The target was a bacterial DUF3761 domain-containing protein.

Target sequence: MSVAAQTPAAQPVAKQGACPSGYHSSGNYCTPSSANARFALPHVGSCPSGYHTSGAYCLASSGGAKAAIVKSGSCPSGYHTSGAYCLRN

Starting nanobody (numbered sequentially, like the target): EVQLQASGGGLVQAGGSLRLSCAASRSLFSLPTMGWYRQAPGKQRELVASIMSDGTTIYPDSVKGRFAISRDNAENTVYLQMNSLKPEDTAVYYCNTLDRRYLQFWGQGTQVTVSS

Computed backbone of the complex, before any changes:
């Protein structure tokens, strides 16, 4: 299989203070400023592999970062636990 | 797993309108965030509208004032009203939803083609 896990599309996130790099404030949300914005998650623990801390967020360090989600219960099929997150296998 | 079905695309002349719809095939009783993205050939997928759980709508400047997102929670359906269409709006349009974990669920796209 040649297709690896894709970096998720950048999406609006709930604003927690300053918005992460590549995002701008839009009411109570941080909104991607361009299609080049990196995927961001709330910082709820040590950021998963491929992400770095940017204020109150974990921000993908490259366009090749694997998909990550905030862990709530078991990780879905195709993900493994990475601290407070599930990271795509 | 949520399955999303986007529909309503087609061929339209510049200045025209289209209404896209996206229905969830499996009930998530309260869909927290729904969005529309588009991708033209050779370009990255970009956000064109979101409706957040609190009802806040978000648009990039390129479509603000021309596109309107709305949601019918009873039908688990989100709509995108596209007015004053331009050839540069030509793309495959995708809807998505995401849950509180920021897990993204994507629908199959619907082609929108705007002729000059």
């Amino acid at each position: 299989m040649s297709v690896a896990a894709q970096t998720p599309a950048a999406q609006p996130v709930a604003k927690q203070g300053a918005c992460p790099s590549g995002y701008h404030s839009s009411g109570n949300y941080c909104t991607p400023s361009s299609a080049n914005a990196r995927f961001a998650l709330p910082h709820v623990g040590s950021c998963p592999s491929g992400y770095h801390t940017s204020g109150a967020y974990c921000l993908a360090s490259s366009g090749g970062a694997k998909a990550a989600i905030v862990k709530s219960g078991s990780c879905p099929s195709g993900y493994h636990t990475s601290g407070a997150y599930c990271l795509r296998n | 797993e949520v399955q999303l079905q986007a529909s309503g695309g087609g061929l339209v002349q510049a200045g025209g309108s289209l209404r896209l719809s996206c229905a969830a095939s499996r009930s998530l009783f309260s869909l927290p965030t729904m969005g529309w993205y588009r991708q033209a050939p050779g370009k990255q997928r970009e956000l064109v509208a979101s409706i957040m759980s609190d009802g806040t709508t978000i648009y990039p400047d390129s479509v603000k004032g021309r596109f309107a997102i709305s949601r019918d929670n009873a039908e688990n359906t989100v709509y995108l009203q596209m007015n004053s269409l331009k050839p540069e709006d030509t793309a495959v349009y995708y809807c998505n939803t995401l849950d509180r974990r920021y897990l993204q669920f994507w629908g199959q796209g619907t082609q929108v083609t705007v002729s000059s």

All structures and outcomes here were computed rather than measured, so every effect on binding is a prediction.

## Step 1: Arg101Asn

The binder's Arg101, in CDR3, lay against target Val70 and Ser72 and shared a backbone hydrogen bond with Val70. With asparagine there, the design ranked about the same as the start, which remained the running best. Asn101 lost Ser72 but kept the Val70 contact and bond, suggesting that the main chain did much of the work.

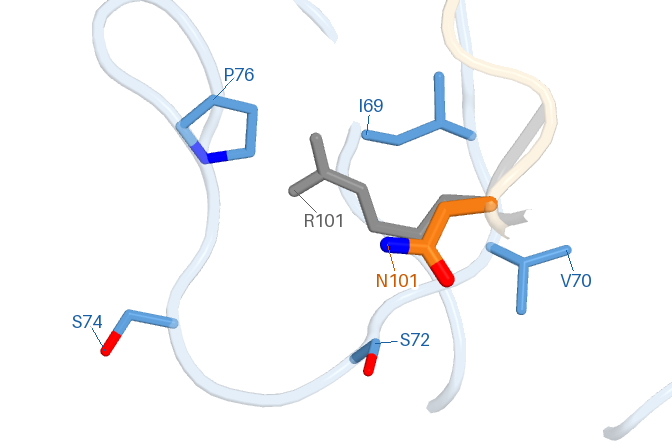
Arg101Asn near target Val70 and Ser72, with the old side chain gray, the new one orange and target residues blue. In every panel, a dashed line is a polar contact in that particular model; a bond that most other predictions lack is treated as absent in the text.

## Step 2: Ser50Val

Ser50 in the binder's CDR2 only grazed target Pro12. Substituting valine left the ranking essentially unchanged, and serine stayed. Val50 sat more fully against the proline ring, but this extra nonpolar contact apparently added little.

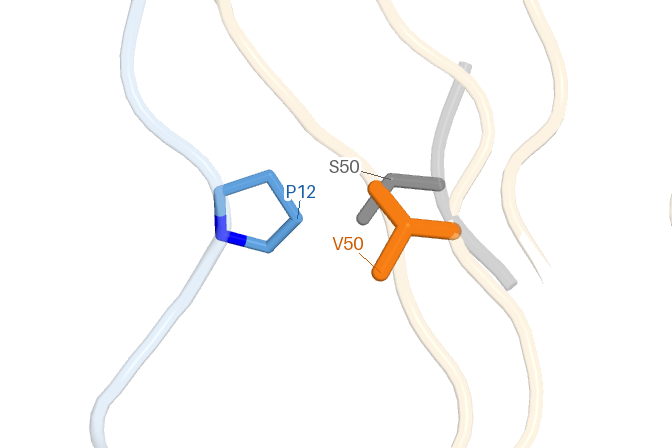
Ser50Val beside target Pro12.

## Step 3: Leu98Phe

Phenylalanine replaced the binder's Leu98, a CDR3 residue resting on target Gln11. The variant was neither a better nor a poorer predicted binder and was set aside. Phe98 also met Gln11, so the larger ring had found no new partner.

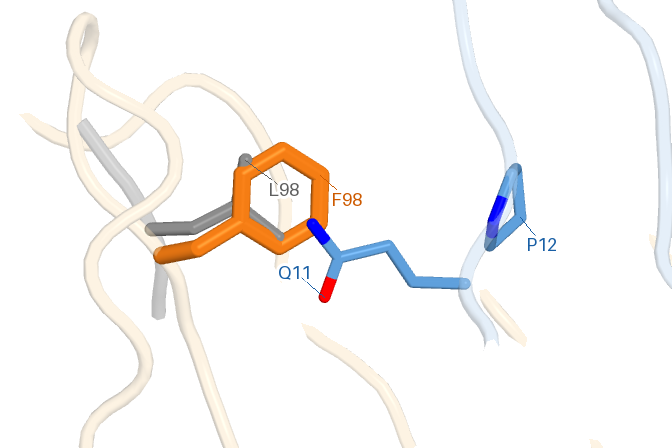
Leu98Phe with target Gln11 and Pro12.

## Step 4: Leu98Ile

The same leucine, still against target Gln11, was changed to isoleucine. This design ranked better and became the running best. Ile98 touched Gln11 too, so the contacts did not explain the gain. Isoleucine branches closer to the backbone and may have steadied the base of CDR3.

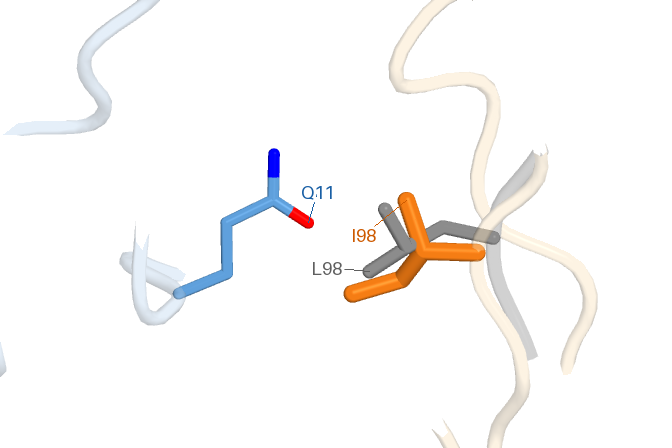
Leu98Ile beside target Gln11.

## Step 5: Gln104Lys

Gln104 in the binder's CDR3 made hydrogen bonds to target Gln11 and the backbone of target Ala9. The lysine variant ranked far worse and was dropped. No reliable bound arrangement emerged for it. A glutamine amide both donates and accepts hydrogen bonds, whereas charged lysine only donates and probably could not serve both partners.

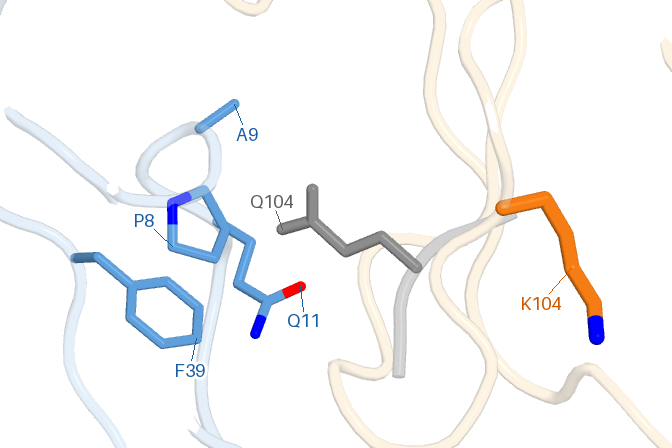
Gln104Lys laid onto the earlier design's pose, with target Pro8, Ala9, Gln11 and Phe39.

## Step 6: Met52Glu

The binder's Met52, lying against target Pro12 and Tyr29 from CDR2, became glutamate. The result was expected to be a far weaker binder, so methionine stayed. The variant could not be placed on the target with confidence. Burying a negative charge against two largely nonpolar rings was the likely cost.

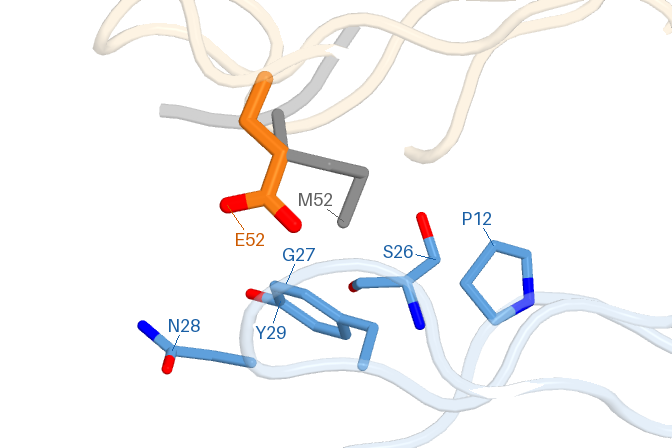
Met52Glu near target Pro12 and Ser26 through Tyr29.

## Step 7: Tyr102Gln

Tyr102 in the binder's CDR3 covered a hydrophobic patch of target Val13, Leu41 and Pro42. Glutamine made a poorer predicted binder and was not kept. It only brushed target Leu41 and Ile69. Binder Arg101 also lost its backbone bond to target Val70 and its contact with Ser72, while binder Asp54 stopped packing against target Tyr29. The aromatic ring probably both filled the patch and held the loop in place.

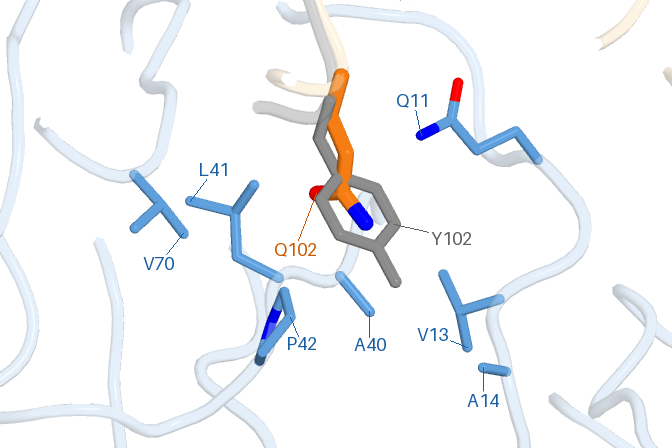
Tyr102Gln among target Val13, Leu41, Pro42 and Val70.

## Step 8: Ile58Tyr

Tyrosine replaced Ile58 in the binder's CDR2, which touched target Pro12, Tyr29 and Thr31. The design ranked worse than the running best and was discarded. Tyr58 met target His24 and Thr31 and hydrogen-bonded to the backbone of Pro32. However, binder Leu47 lost target Pro12, and binder Asp54 lost both its hydrogen bond and its packing with target Tyr29. The bulky ring may have pushed these neighbors off the target.

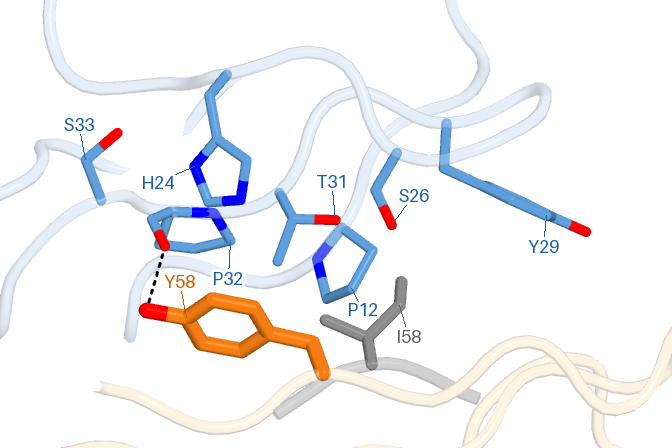
Ile58Tyr with target Pro12, His24, Tyr29, Thr31 and Pro32.

## Step 9: Tyr102Phe

The binder's Tyr102, on target Val13, Leu41 and Pro42, was changed to phenylalanine. Predicted binding was about the same, and tyrosine stayed. Phe102 kept Leu41 and Pro42 and traded Val13 for target Val70. Alongside the glutamine result, this suggested that the ring mattered more than its hydroxyl.

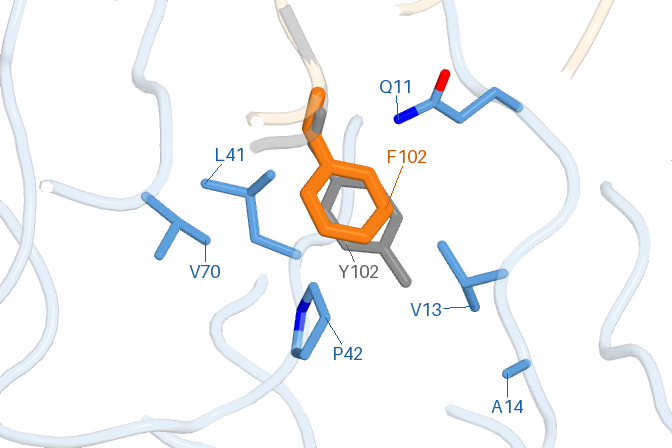
Tyr102Phe among target Val13, Leu41, Pro42 and Val70.

## Step 10: Met34Asn

Met34 in the binder's CDR1 had no consistent contact with the target. Asparagine there gave a better predicted binder, and the substitution joined Leu98Ile in the running best. Asn34 had no lasting target contact either, but binder Tyr102 now reached target Gln11. The effect was presumably indirect, perhaps through the way the loops settled.

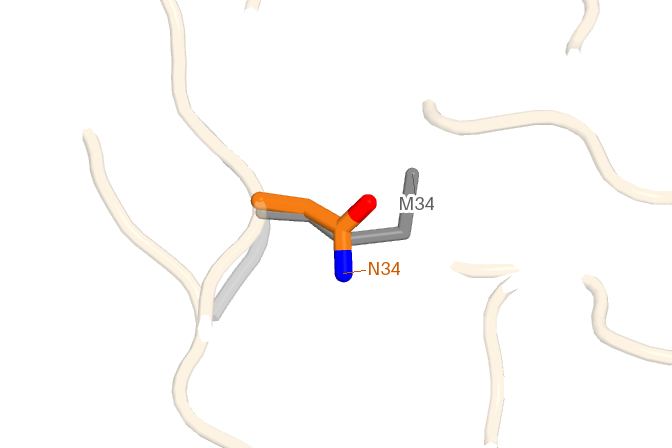
Met34Asn, with no target residue close enough to be drawn.

## Step 11: Arg101Met

In the running best, binder Arg101 touched target Ile69 and Ser72 and held its backbone bond to Val70. Methionine ranked worse and was not adopted. Met101 kept all of these and added target Lys71 and Pro76, while binder Tyr102 gained target Val70 but lost a hydrogen bond to the backbone of Ala14. Since asparagine had been tolerated earlier, polarity may have suited this position better than extra hydrophobic contact.

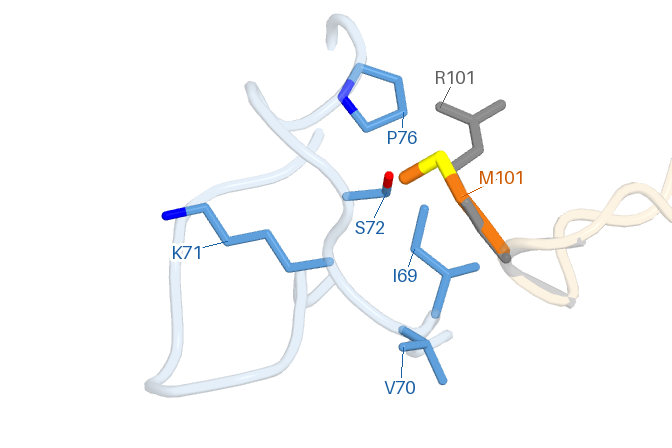
Arg101Met with target Ile69 through Ser72 and Pro76.

## Step 12: Ile58Ala

The binder's Ile58, in contact with target Pro12, Tyr29 and Thr31, was trimmed to alanine. This design was expected to be a stronger binder and became the running best. Ala58 touched only Thr31, and binder Asp54 lost its hydrogen bond to target Tyr29. With tyrosine worse and alanine better, the site appeared crowded, and a small side chain may have let the surfaces fit more easily.

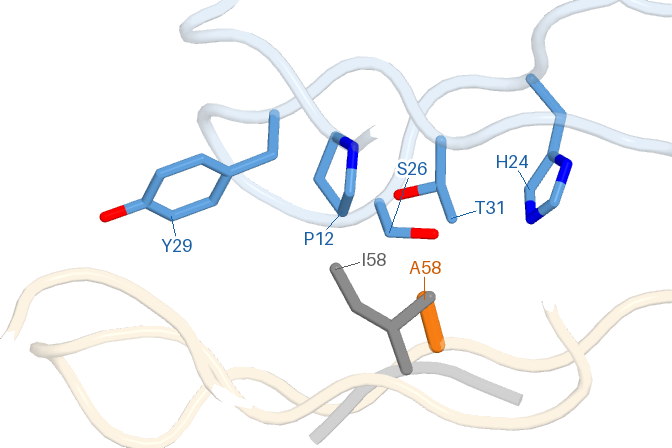
Ile58Ala near target Pro12, Tyr29 and Thr31.

## Step 13: Thr33Ile

Isoleucine replaced Thr33 in the binder's CDR1, which just skimmed target Pro12. The ranking hardly moved, and threonine was retained. Ile33 rested on target Pro12 and Tyr29, but binder Asp54 lost its contact with that tyrosine, so gain and loss may have canceled.

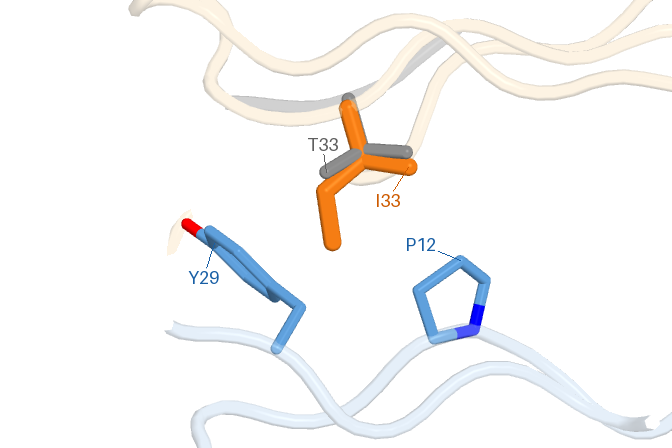
Thr33Ile beside target Pro12 and Tyr29.

## Step 14: Arg101Asp

Binder Arg101, still against target Ile69 and Ser72 and bonded to the Val70 backbone, became aspartate. A far poorer predicted binder resulted, and arginine stayed. Asp101 touched only target Pro76, with the backbone bond gone. Binder Tyr102 also lost target Gln11 and its hydrogen bond to Ala14. Similarly sized asparagine had preserved the Val70 bond in an earlier design, which pointed to the negative charge as the likely cause.

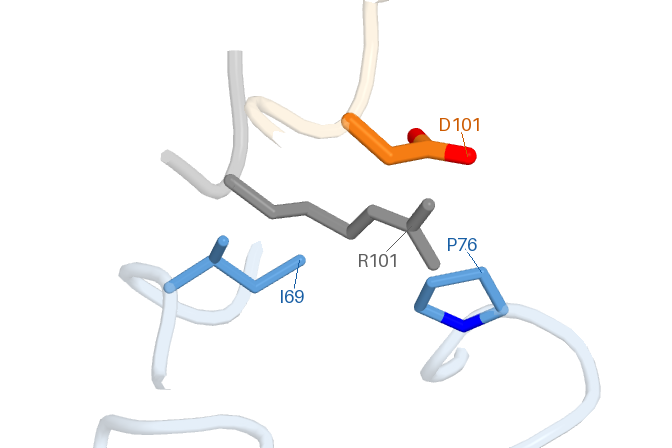
Arg101Asp, with the old binder laid onto the new pose, near target Ile69 and Pro76.

## Step 15: Ile98Leu

The binder's Ile98, by now only lightly touching target Gln11 and Pro12, was returned to leucine. The reversal ranked worse, so isoleucine remained. Leu98 actually made fuller contact with Gln11, supporting the idea that isoleucine helped by shaping the binder's own loop.

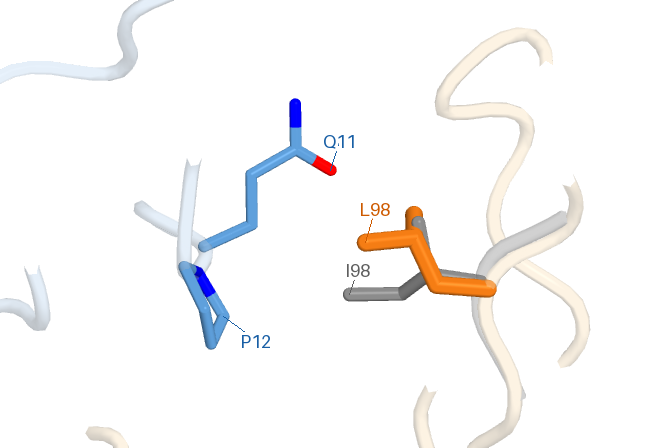
Ile98Leu with target Gln11 and Pro12.

## Step 16: Met52Phe

Phenylalanine replaced binder Met52 against target Pro12 and Tyr29. The variant was expected to bind about as well as the running best and was not carried forward. Phe52 kept both partners, although binder Asp54 lost target Tyr29. Given the glutamate result, nonpolar character seemed more important here than exact shape.

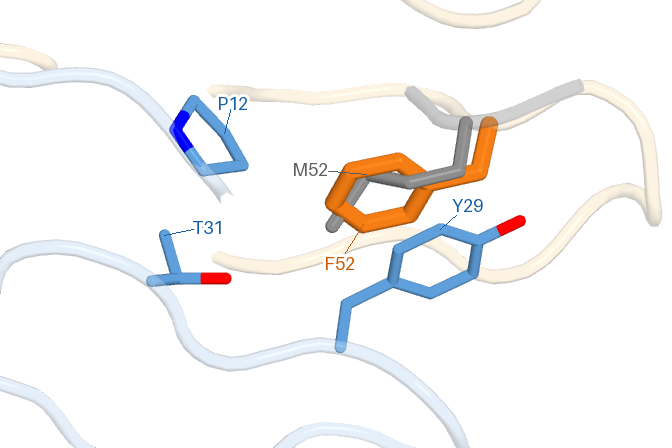
Met52Phe near target Pro12, Tyr29 and Thr31.

## Step 17: Ser53Ile

Ser53 in the binder's CDR2 made only glancing contact with target Tyr29. Isoleucine produced no clear change in rank, and serine stayed. Ile53 scarcely reached the tyrosine either, so its added bulk probably had little to act on.

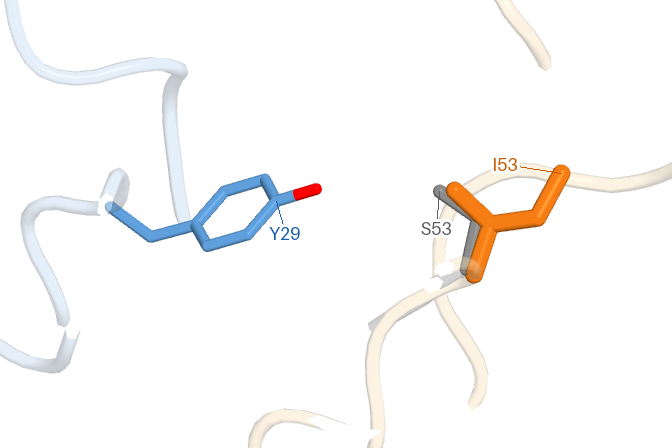
Ser53Ile beside target Tyr29.

## The resulting design

The overall best carried Met34Asn/Ile58Ala/Leu98Ile. It ranked far better than the start, and its interface was predicted with confidence.

Final sequence: EVQLQASGGGLVQAGGSLRLSCAASRSLFSLPTNGWYRQAPGKQRELVASIMSDGTTAYPDSVKGRFAISRDNAENTVYLQMNSLKPEDTAVYYCNTIDRRYLQFWGQGTQVTVSS

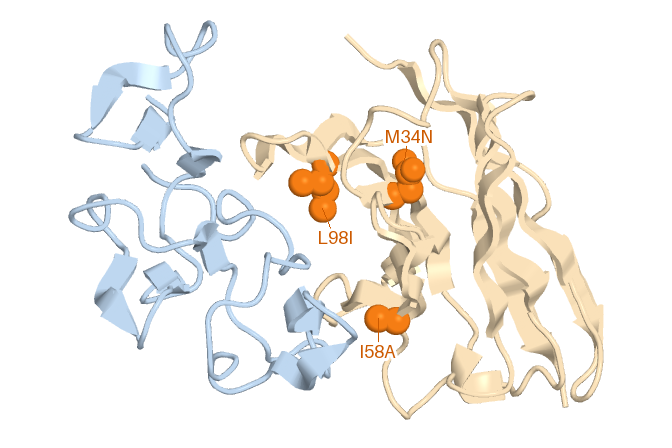
The whole final complex, with the target pale blue, the binder pale orange and the Met34Asn/Ile58Ala/Leu98Ile side chains as orange spheres.

## What this target wants from a binder

In the binder's CDR3, the predictions favored glutamine at 104 for hydrogen bonds to target Ala9 and Gln11, and an aromatic ring at 102 over target Leu41 and Pro42. At 101 they favored arginine or asparagine, with the backbone paired to target Val70. In CDR2, they favored a sizable nonpolar residue at 52 against target Pro12 and Tyr29, and a small one at 58 beside target Thr31. Binder Ile98 and Asn34 were preferred despite little or no direct contact. The binder's framework residues Tyr37, Leu47 and Trp106 also met the target's Ala9 to Pro12 stretch, but were never varied.

The predictions argued against lysine at binder position 104, acidic residues at 52 or 101, methionine at 101, loss of the ring at 102 and bulk at 58. Extra hydrophobic contact at 33 or 50 brought no predicted gain, and none of the retained substitutions gave its own side chain a new target partner.